# Designing a minibinder against a DUF3145 domain-containing protein

The surface that this binder covers, on a DUF3145 domain-containing protein from Streptosporangiaceae, is a stretch of beta strands and their neighbouring loops. It mixes nonpolar side chains, among them leucines, a valine and a tryptophan, with polar and charged ones.

Target sequence: MQETRTYLIRPEDGPEWIPIHARDLARVLTPDGWEASLVDGWGDHRIRVRDADVSFSAEDVGWQVSIEGDLPANVADDLVDVVTRQITAHAGLSAVWVLLSK

Starting minibinder, 91 residues: GKKSKYVYFEAKSLKEKDEIIEEIKKILGGDSSEEISIKIYSDKDIEAKEKEPNGKFRQFLNIKDLTDEKAKKIAELFEKNNLEYKFLDFN

Here is the predicted structure of the unmutated complex.
Amino acid sequence: MQETRTYLIRPEDGPEWIPIHARDLARVLTPDGWEASLVDGWGDHRIRVRDADVSFSAEDVGWQVSIEGDLPANVADDLVDVVTRQITAHAGLSAVWVLLSK
Amino acid sequence: GKKSKYVYFEAKSLKEKDEIIEEIKKILGGDSSEEISIKIYSDKDIEAKEKEPNGKFRQFLNIKDLTDEKAKKIAELFEKNNLEYKFLDFN
Repeated sequence: MQETRTYLIRPEDGPEWIPIHARDLARVLTPDGWEASLVDGWGDHRIRVRDADVSFSAEDVGWQVSIEGDLPANVADDLVDVVTRQITAHAGLSAVWVLLSK
Repeated sequence: GKKSKYVYFEAKSLKEKDEIIEEIKKILGGDSSEEISIKIYSDKDIEAKEKEPNGKFRQFLNIKDLTDEKAKKIAELFEKNNLEYKFLDFN
């Protein structure tokens, strides 16, 4: 069975593209304080956290996040919350996250 | 008053995604006495790489002035095709 959780990180007032320059992707999209390693693959930025791969894709609606693997739901939500706060600080706009599918 | 609705769904192929979008347009405009606004968001990774991780083809739409009756028909379309979907409100 494949386990994939998909989130959207978007501006609080509605879905919109959130610019992050390529040179800033790793700093902004890698959750501070978490053990994570960069991996090749899908998305504009991809990391491995424990036994899960986390892919970030820049889209017109915001940052779509796909988490593949065996990461507990509360841990996955916490990871996305940390990145959402980092995006807020970087972009100077209030961002939120929503779970799209599991 | 009515607000914009955001609709998310996951399709099993690009062809299915496009077909579902066309069916949604028919539901929205099938009895048009007014222009109905729909925004279809691109997914640039799918356009470049053919599919999401796990073979899913994700799609976001923003539909202005979506009535409950039309929302029901769109939900029935998703259910009939066994698609994952979500209706979202943003204020």

All structures and effects described here come from computational prediction, and none has been checked by experiment. Each variant is made from and compared with the parent sequence, meaning the best design so far. Replacements are always in the binder.

1. Q: What follows from K51F in the second helix and L88R in the third strand?
A: The pair is expected to hurt. The binder's Lys51 has no stable partner, and its Leu88 only grazes target Val98 and Leu100, yet the variant cannot be placed reliably. Arginine may be unwelcome beside those nonpolar residues, though such sparse contacts explain little.

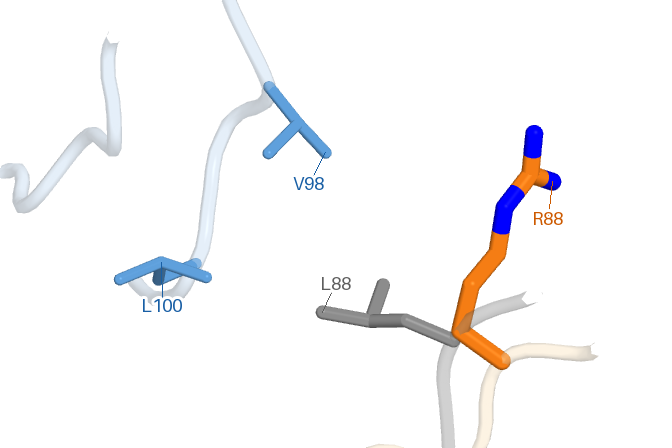
L88R is overlaid on the parent's pose near target Val98 and Leu100, with the old side chain gray, the new one orange and target residues blue. These views use one predicted model apiece and draw its polar contacts as dashes; some don't hold up in repeat predictions, and the text doesn't count them.

2. Q: How do Y6F, K49T and N54D fare together?
A: They are predicted to be neutral, and the parent sequence stays. Binder Phe6 rests on target Pro15 as tyrosine does, suggesting that the ring suffices there. Binder position 49 loses target Trp42, while loop position 54 trades target Glu68 for Thr4. Gains and losses may roughly cancel.

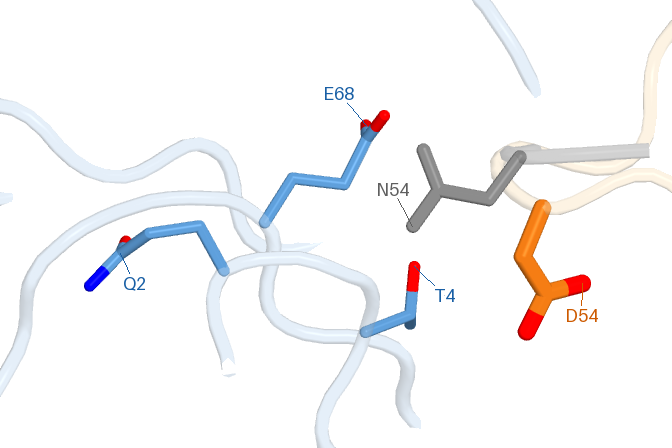
N54D is shown with target Gln2, Thr4 and Glu68.

3. Q: What about E10F, D43K and F60Y?
A: This set is predicted to be deleterious, leaving the binding mode uncertain. Binder Asp43 sits near the like charge of target Glu59, so lysine looks reasonable. However, the binder gives up Glu10, which hydrogen-bonds to target Ser101, and adds a hydroxyl to Phe60, which lies against target Leu8, Val61 and Leu100. Either could outweigh the charge relief.

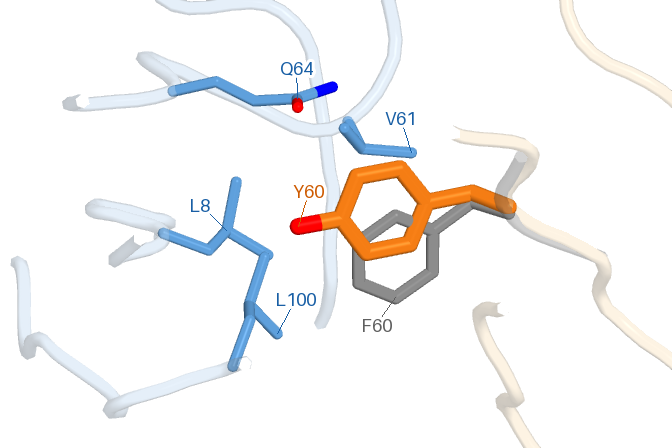
F60Y is overlaid on the parent's pose among target Leu8, Val61, Gln64 and Leu100.

4. Q: Do K44Y, K86D and F90D help or hurt?
A: They are expected to hurt, and no dependable placement emerges. In the parent sequence, Lys44 contacts target Glu59, Lys86 leans on target Leu100, and Phe90 covers target Arg10, Gly14 and Pro15. Short, charged aspartates probably make poor substitutes for that packing.

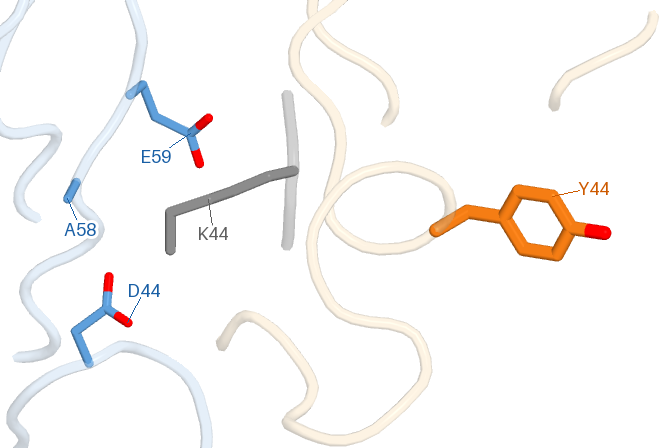
K44Y is overlaid on the parent's pose beside target Asp44, Ala58 and Glu59.

5. Q: What is the effect of E10D with F60K?
A: The prediction is deleterious, with no clear docking arrangement. Aspartate keeps the charge at binder position 10 but may not reach target Ser101. Lysine at 60 would bring a charge to the target's nonpolar patch, where shedding water is likely to be costly.

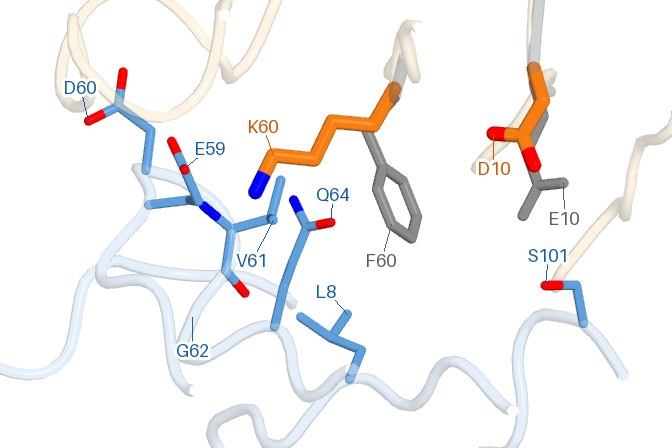
F60K and E10D are overlaid on the parent's pose near target Leu8, Glu59, Val61, Gln64 and Ser101.

6. Q: Suppose position 60 stays nonpolar, with F60L alongside K51R?
A: This is also expected to hurt, and the pose becomes uncertain. Binder Lys51 has no lasting contact to lose, so suspicion falls on leucine covering target Leu8, Val61 and Leu100 less fully than a ring. The pairing leaves that unproven.

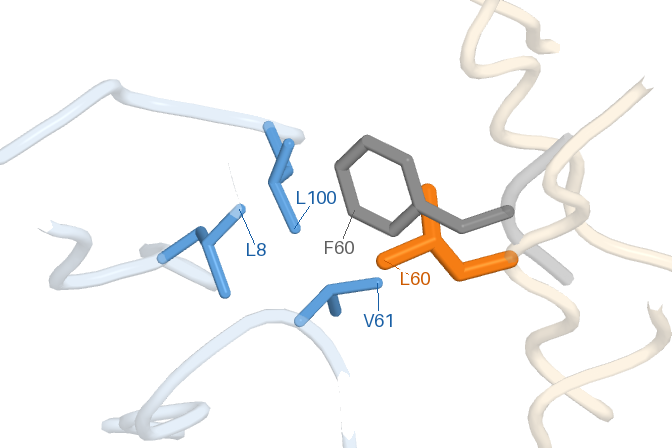
F60L is shown with target Leu8, Val61 and Leu100.

7. Q: What do K39R, R58F and K86V do?
A: They are predicted to be beneficial, and this variant becomes the parent sequence. In the binder's second strand, Arg58 forms a salt bridge with target Glu59 and a hydrogen bond with Gln64, whereas Phe58 lies against both and reaches target Trp42. Binder loop position 39, previously unengaged, takes over the salt bridge, and Val86 keeps the contact with target Leu100. The pose shifts, letting binder Glu10 and Lys44 hydrogen-bond to target Thr6 and the Gly41 backbone, respectively. Dividing packing and charge pairing between separate residues may account for the gain.

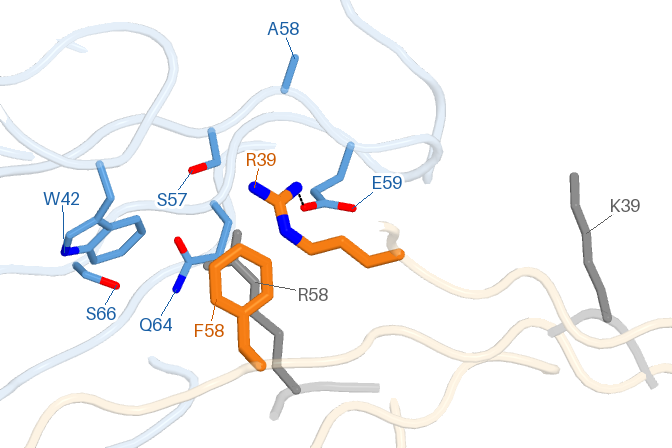
R58F and K39R are shown with target Trp42, Ser57, Glu59 and Gln64.

8. Q: How much do Y8F and A48S matter?
A: They are expected to hurt greatly, and the binder has no reliable position. Binder Tyr8 touches target Leu100 and hydrogen-bonds to Thr6, a bond that a phenylalanine side chain cannot make. Binder Ala48 nestles against target Gly41 and Trp42, where serine may be too polar. Either replacement could be responsible.

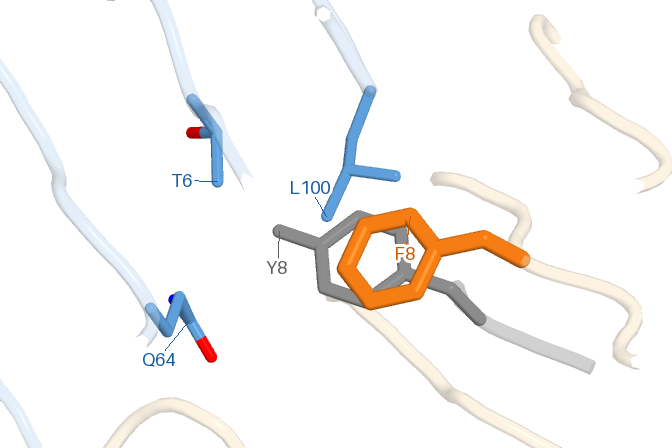
Y8F is shown with target Thr6, Gln64 and Leu100.

9. Q: What comes of F58S and F60M in the second strand?
A: A strongly deleterious effect is predicted, with no trustworthy pose. Together these binder rings span the target from Trp42 across Glu59 and Gln64 to Leu8 and Leu100. Small serine and flexible methionine probably cannot reproduce that broad surface.

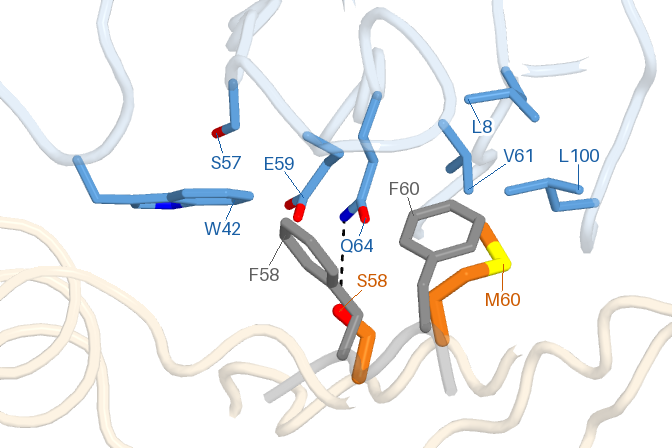
F60M and F58S are shown with target Leu8, Trp42, Glu59, Val61, Gln64 and Leu100.

10. Q: And P53R, N54H and F58I?
A: These are expected to hurt badly, leaving the docking unresolved. Binder Pro53 and Asn54 merely brush target Gln2, so the likelier cause is position 58. Branched isoleucine is nonpolar but may fit target Trp42, Glu59 and Gln64 less well than a flat ring.

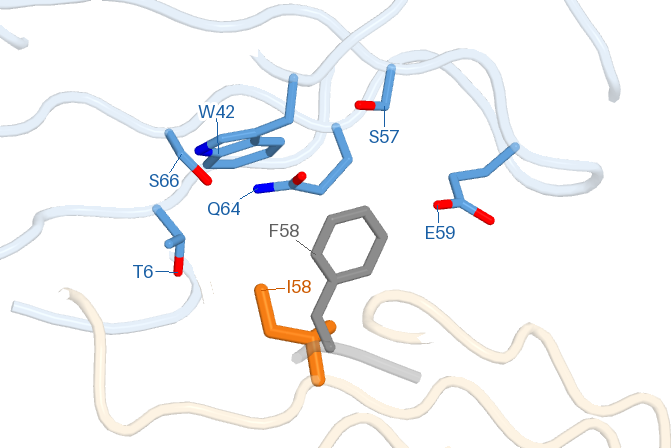
F58I is shown with target Trp42, Ser57, Glu59 and Gln64.

11. Q: Where do K49L and D89E take the design?
A: They are predicted to be strongly beneficial, and both are carried forward. Binder Leu49 meets target Trp42 as lysine does, but without a charge, which plausibly suits the indole ring. Binder Phe58 also gains contact with target Ser57. Position 89 has no steady partner before or after, so the contacts only partly explain so large a gain.

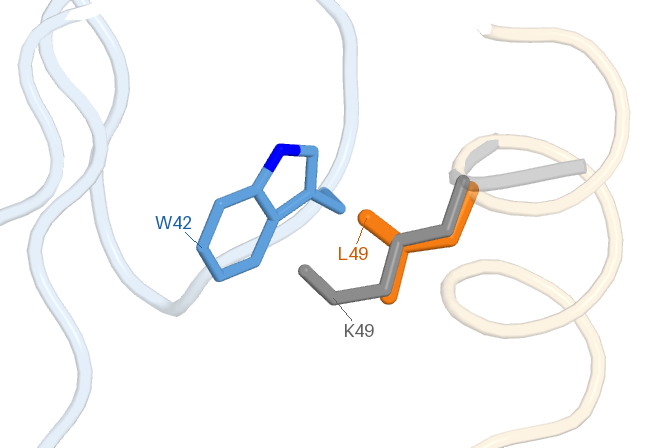
K49L is shown with target Trp42.

12. Q: What happens with Y8L, F58D and F90L?
A: The combination is expected to hurt severely, and no convincing complex forms. The binder loses Tyr8, now hydrogen-bonded to target Gln64, and the Phe90 ring on target Arg10 and Pro15. Its Asp58 would also sit near target Glu59, probably exchanging packing for repulsion.

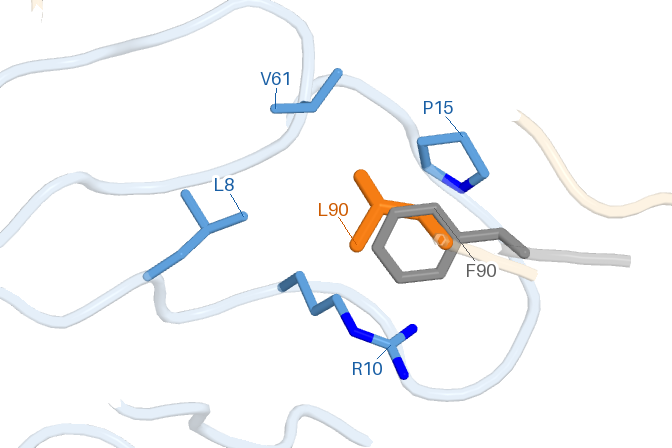
F90L is shown with target Leu8, Arg10, Pro15 and Val61.

13. Q: How does the design respond to Y6N, L49E and F90Y?
A: The result is predicted to be highly deleterious, with the pose in doubt. In the parent sequence, Tyr6 lies on target Pro15 and Val61, Leu49 on target Trp42, and Phe90 on target Arg10 and Pro15. Each replacement adds polarity, which these largely nonpolar contacts may tolerate poorly.

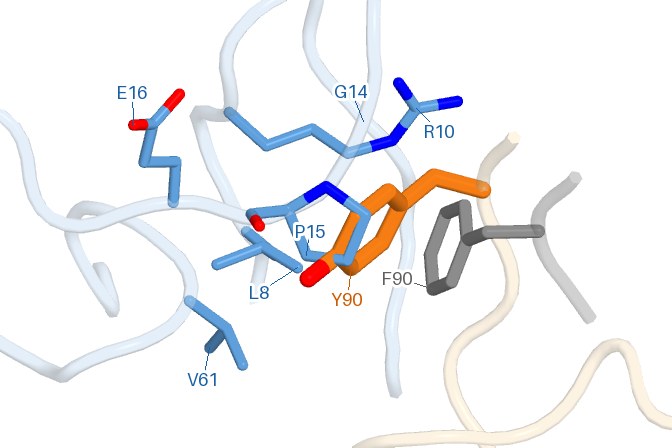
F90Y is overlaid on the parent's pose near target Arg10, Gly14, Pro15 and Glu16.

14. Q: What if F90Y comes with E84L and L88W instead?
A: This variant is expected to hurt. Binder Tyr90 hydrogen-bonds to the backbone of target Asp13 and Gly14 but leaves Arg10. Binder position 88 moves from target Leu100 to Leu8, and Leu84 settles on target Ser101. These contacts do not clearly explain the decline, and they show that new hydrogen bonds need not mean a better design.

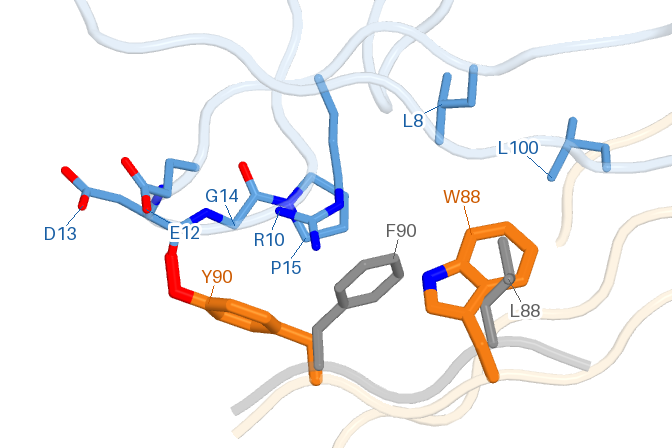
F90Y and L88W are shown with target Leu8, Arg10, Asp13, Gly14, Pro15 and Leu100.

15. Q: What do the loop replacements I36K and E84N bring?
A: They are expected to help, and both join the parent sequence. Binder Asn84 rests against target Ser101, whereas Glu84 only skims Ser101 and Lys102. Binder position 36 goes from no regular contact to a glancing one with target Asp60. Both replacements make the binder more positive, which may suit this acidic target.

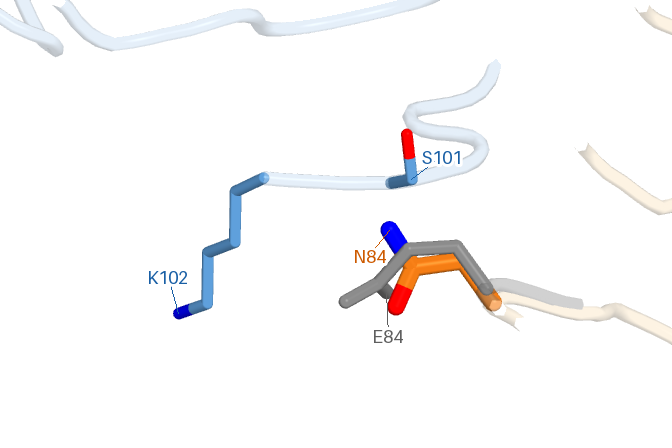
E84N is shown with target Ser101 and Lys102.

16. Q: What results from L49I, F58Y and F90A?
A: They are predicted to be very deleterious, and the binder cannot be positioned with confidence. Isoleucine changes the shape facing target Trp42, tyrosine adds a hydroxyl near target Ser57, Glu59 and Gln64, and alanine removes the ring from target Arg10 and Pro15. Their separate effects are unknown.

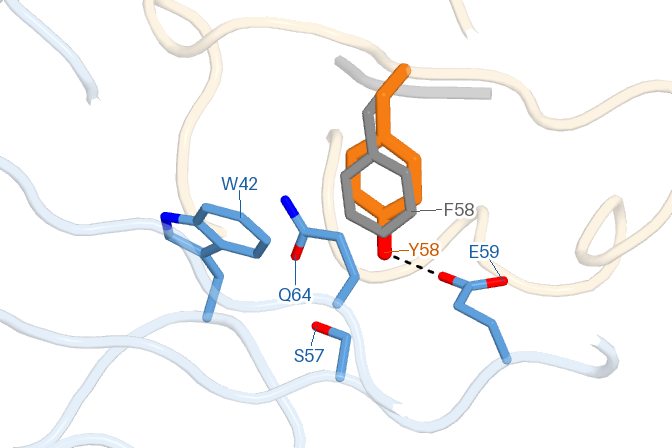
F58Y is shown with target Trp42, Ser57, Glu59 and Gln64.

The best design is variant 15, which carries I36K, K39R, K49L, R58F, E84N, K86V and D89E. It is predicted to be far better than the start, with a confidently modelled interface.

Final sequence: GKKSKYVYFEAKSLKEKDEIIEEIKKILGGDSSEEKSIRIYSDKDIEALEKEPNGKFFQFLNIKDLTDEKAKKIAELFEKNNLNYVFLEFN

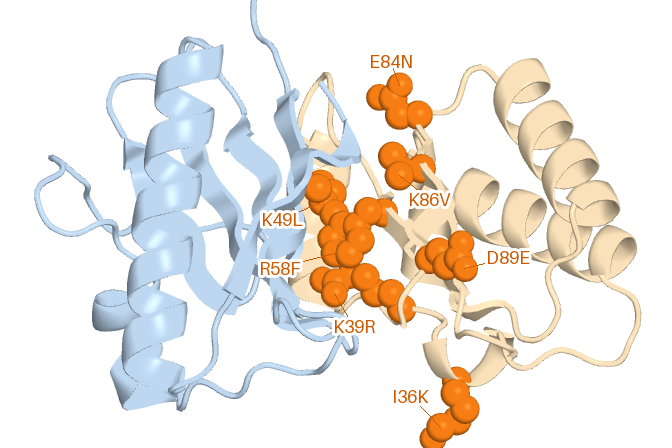
The whole final complex shows the target in pale blue and the binder in pale orange, with side chains that differ from the start as orange spheres.

What does this target want from a binder? The predictions favor phenylalanines at binder positions 58 and 60, spanning target Trp42, Gln64, Val61, Leu8 and Leu100, with binder Arg39 pairing with target Glu59. They favor nonpolar Ala48 and Leu49 against target Trp42, Val86 and Leu88 against target Leu100, and rings at 6 and 90 against target Val61 and Pro15, respectively. Binder Tyr8 and Glu10 supply hydrogen bonds to target Thr6, Gln64 and Ser101, with binder Asn84 also resting on that serine.

Because the replacements come in groups, each preference is an inference. Within that limit, the predictions argue against smaller or more polar side chains at binder positions 58, 60 and 90, against removing the hydroxyl at 8, and against placing acidic residues beside the target's Trp42, Glu59 or Leu100.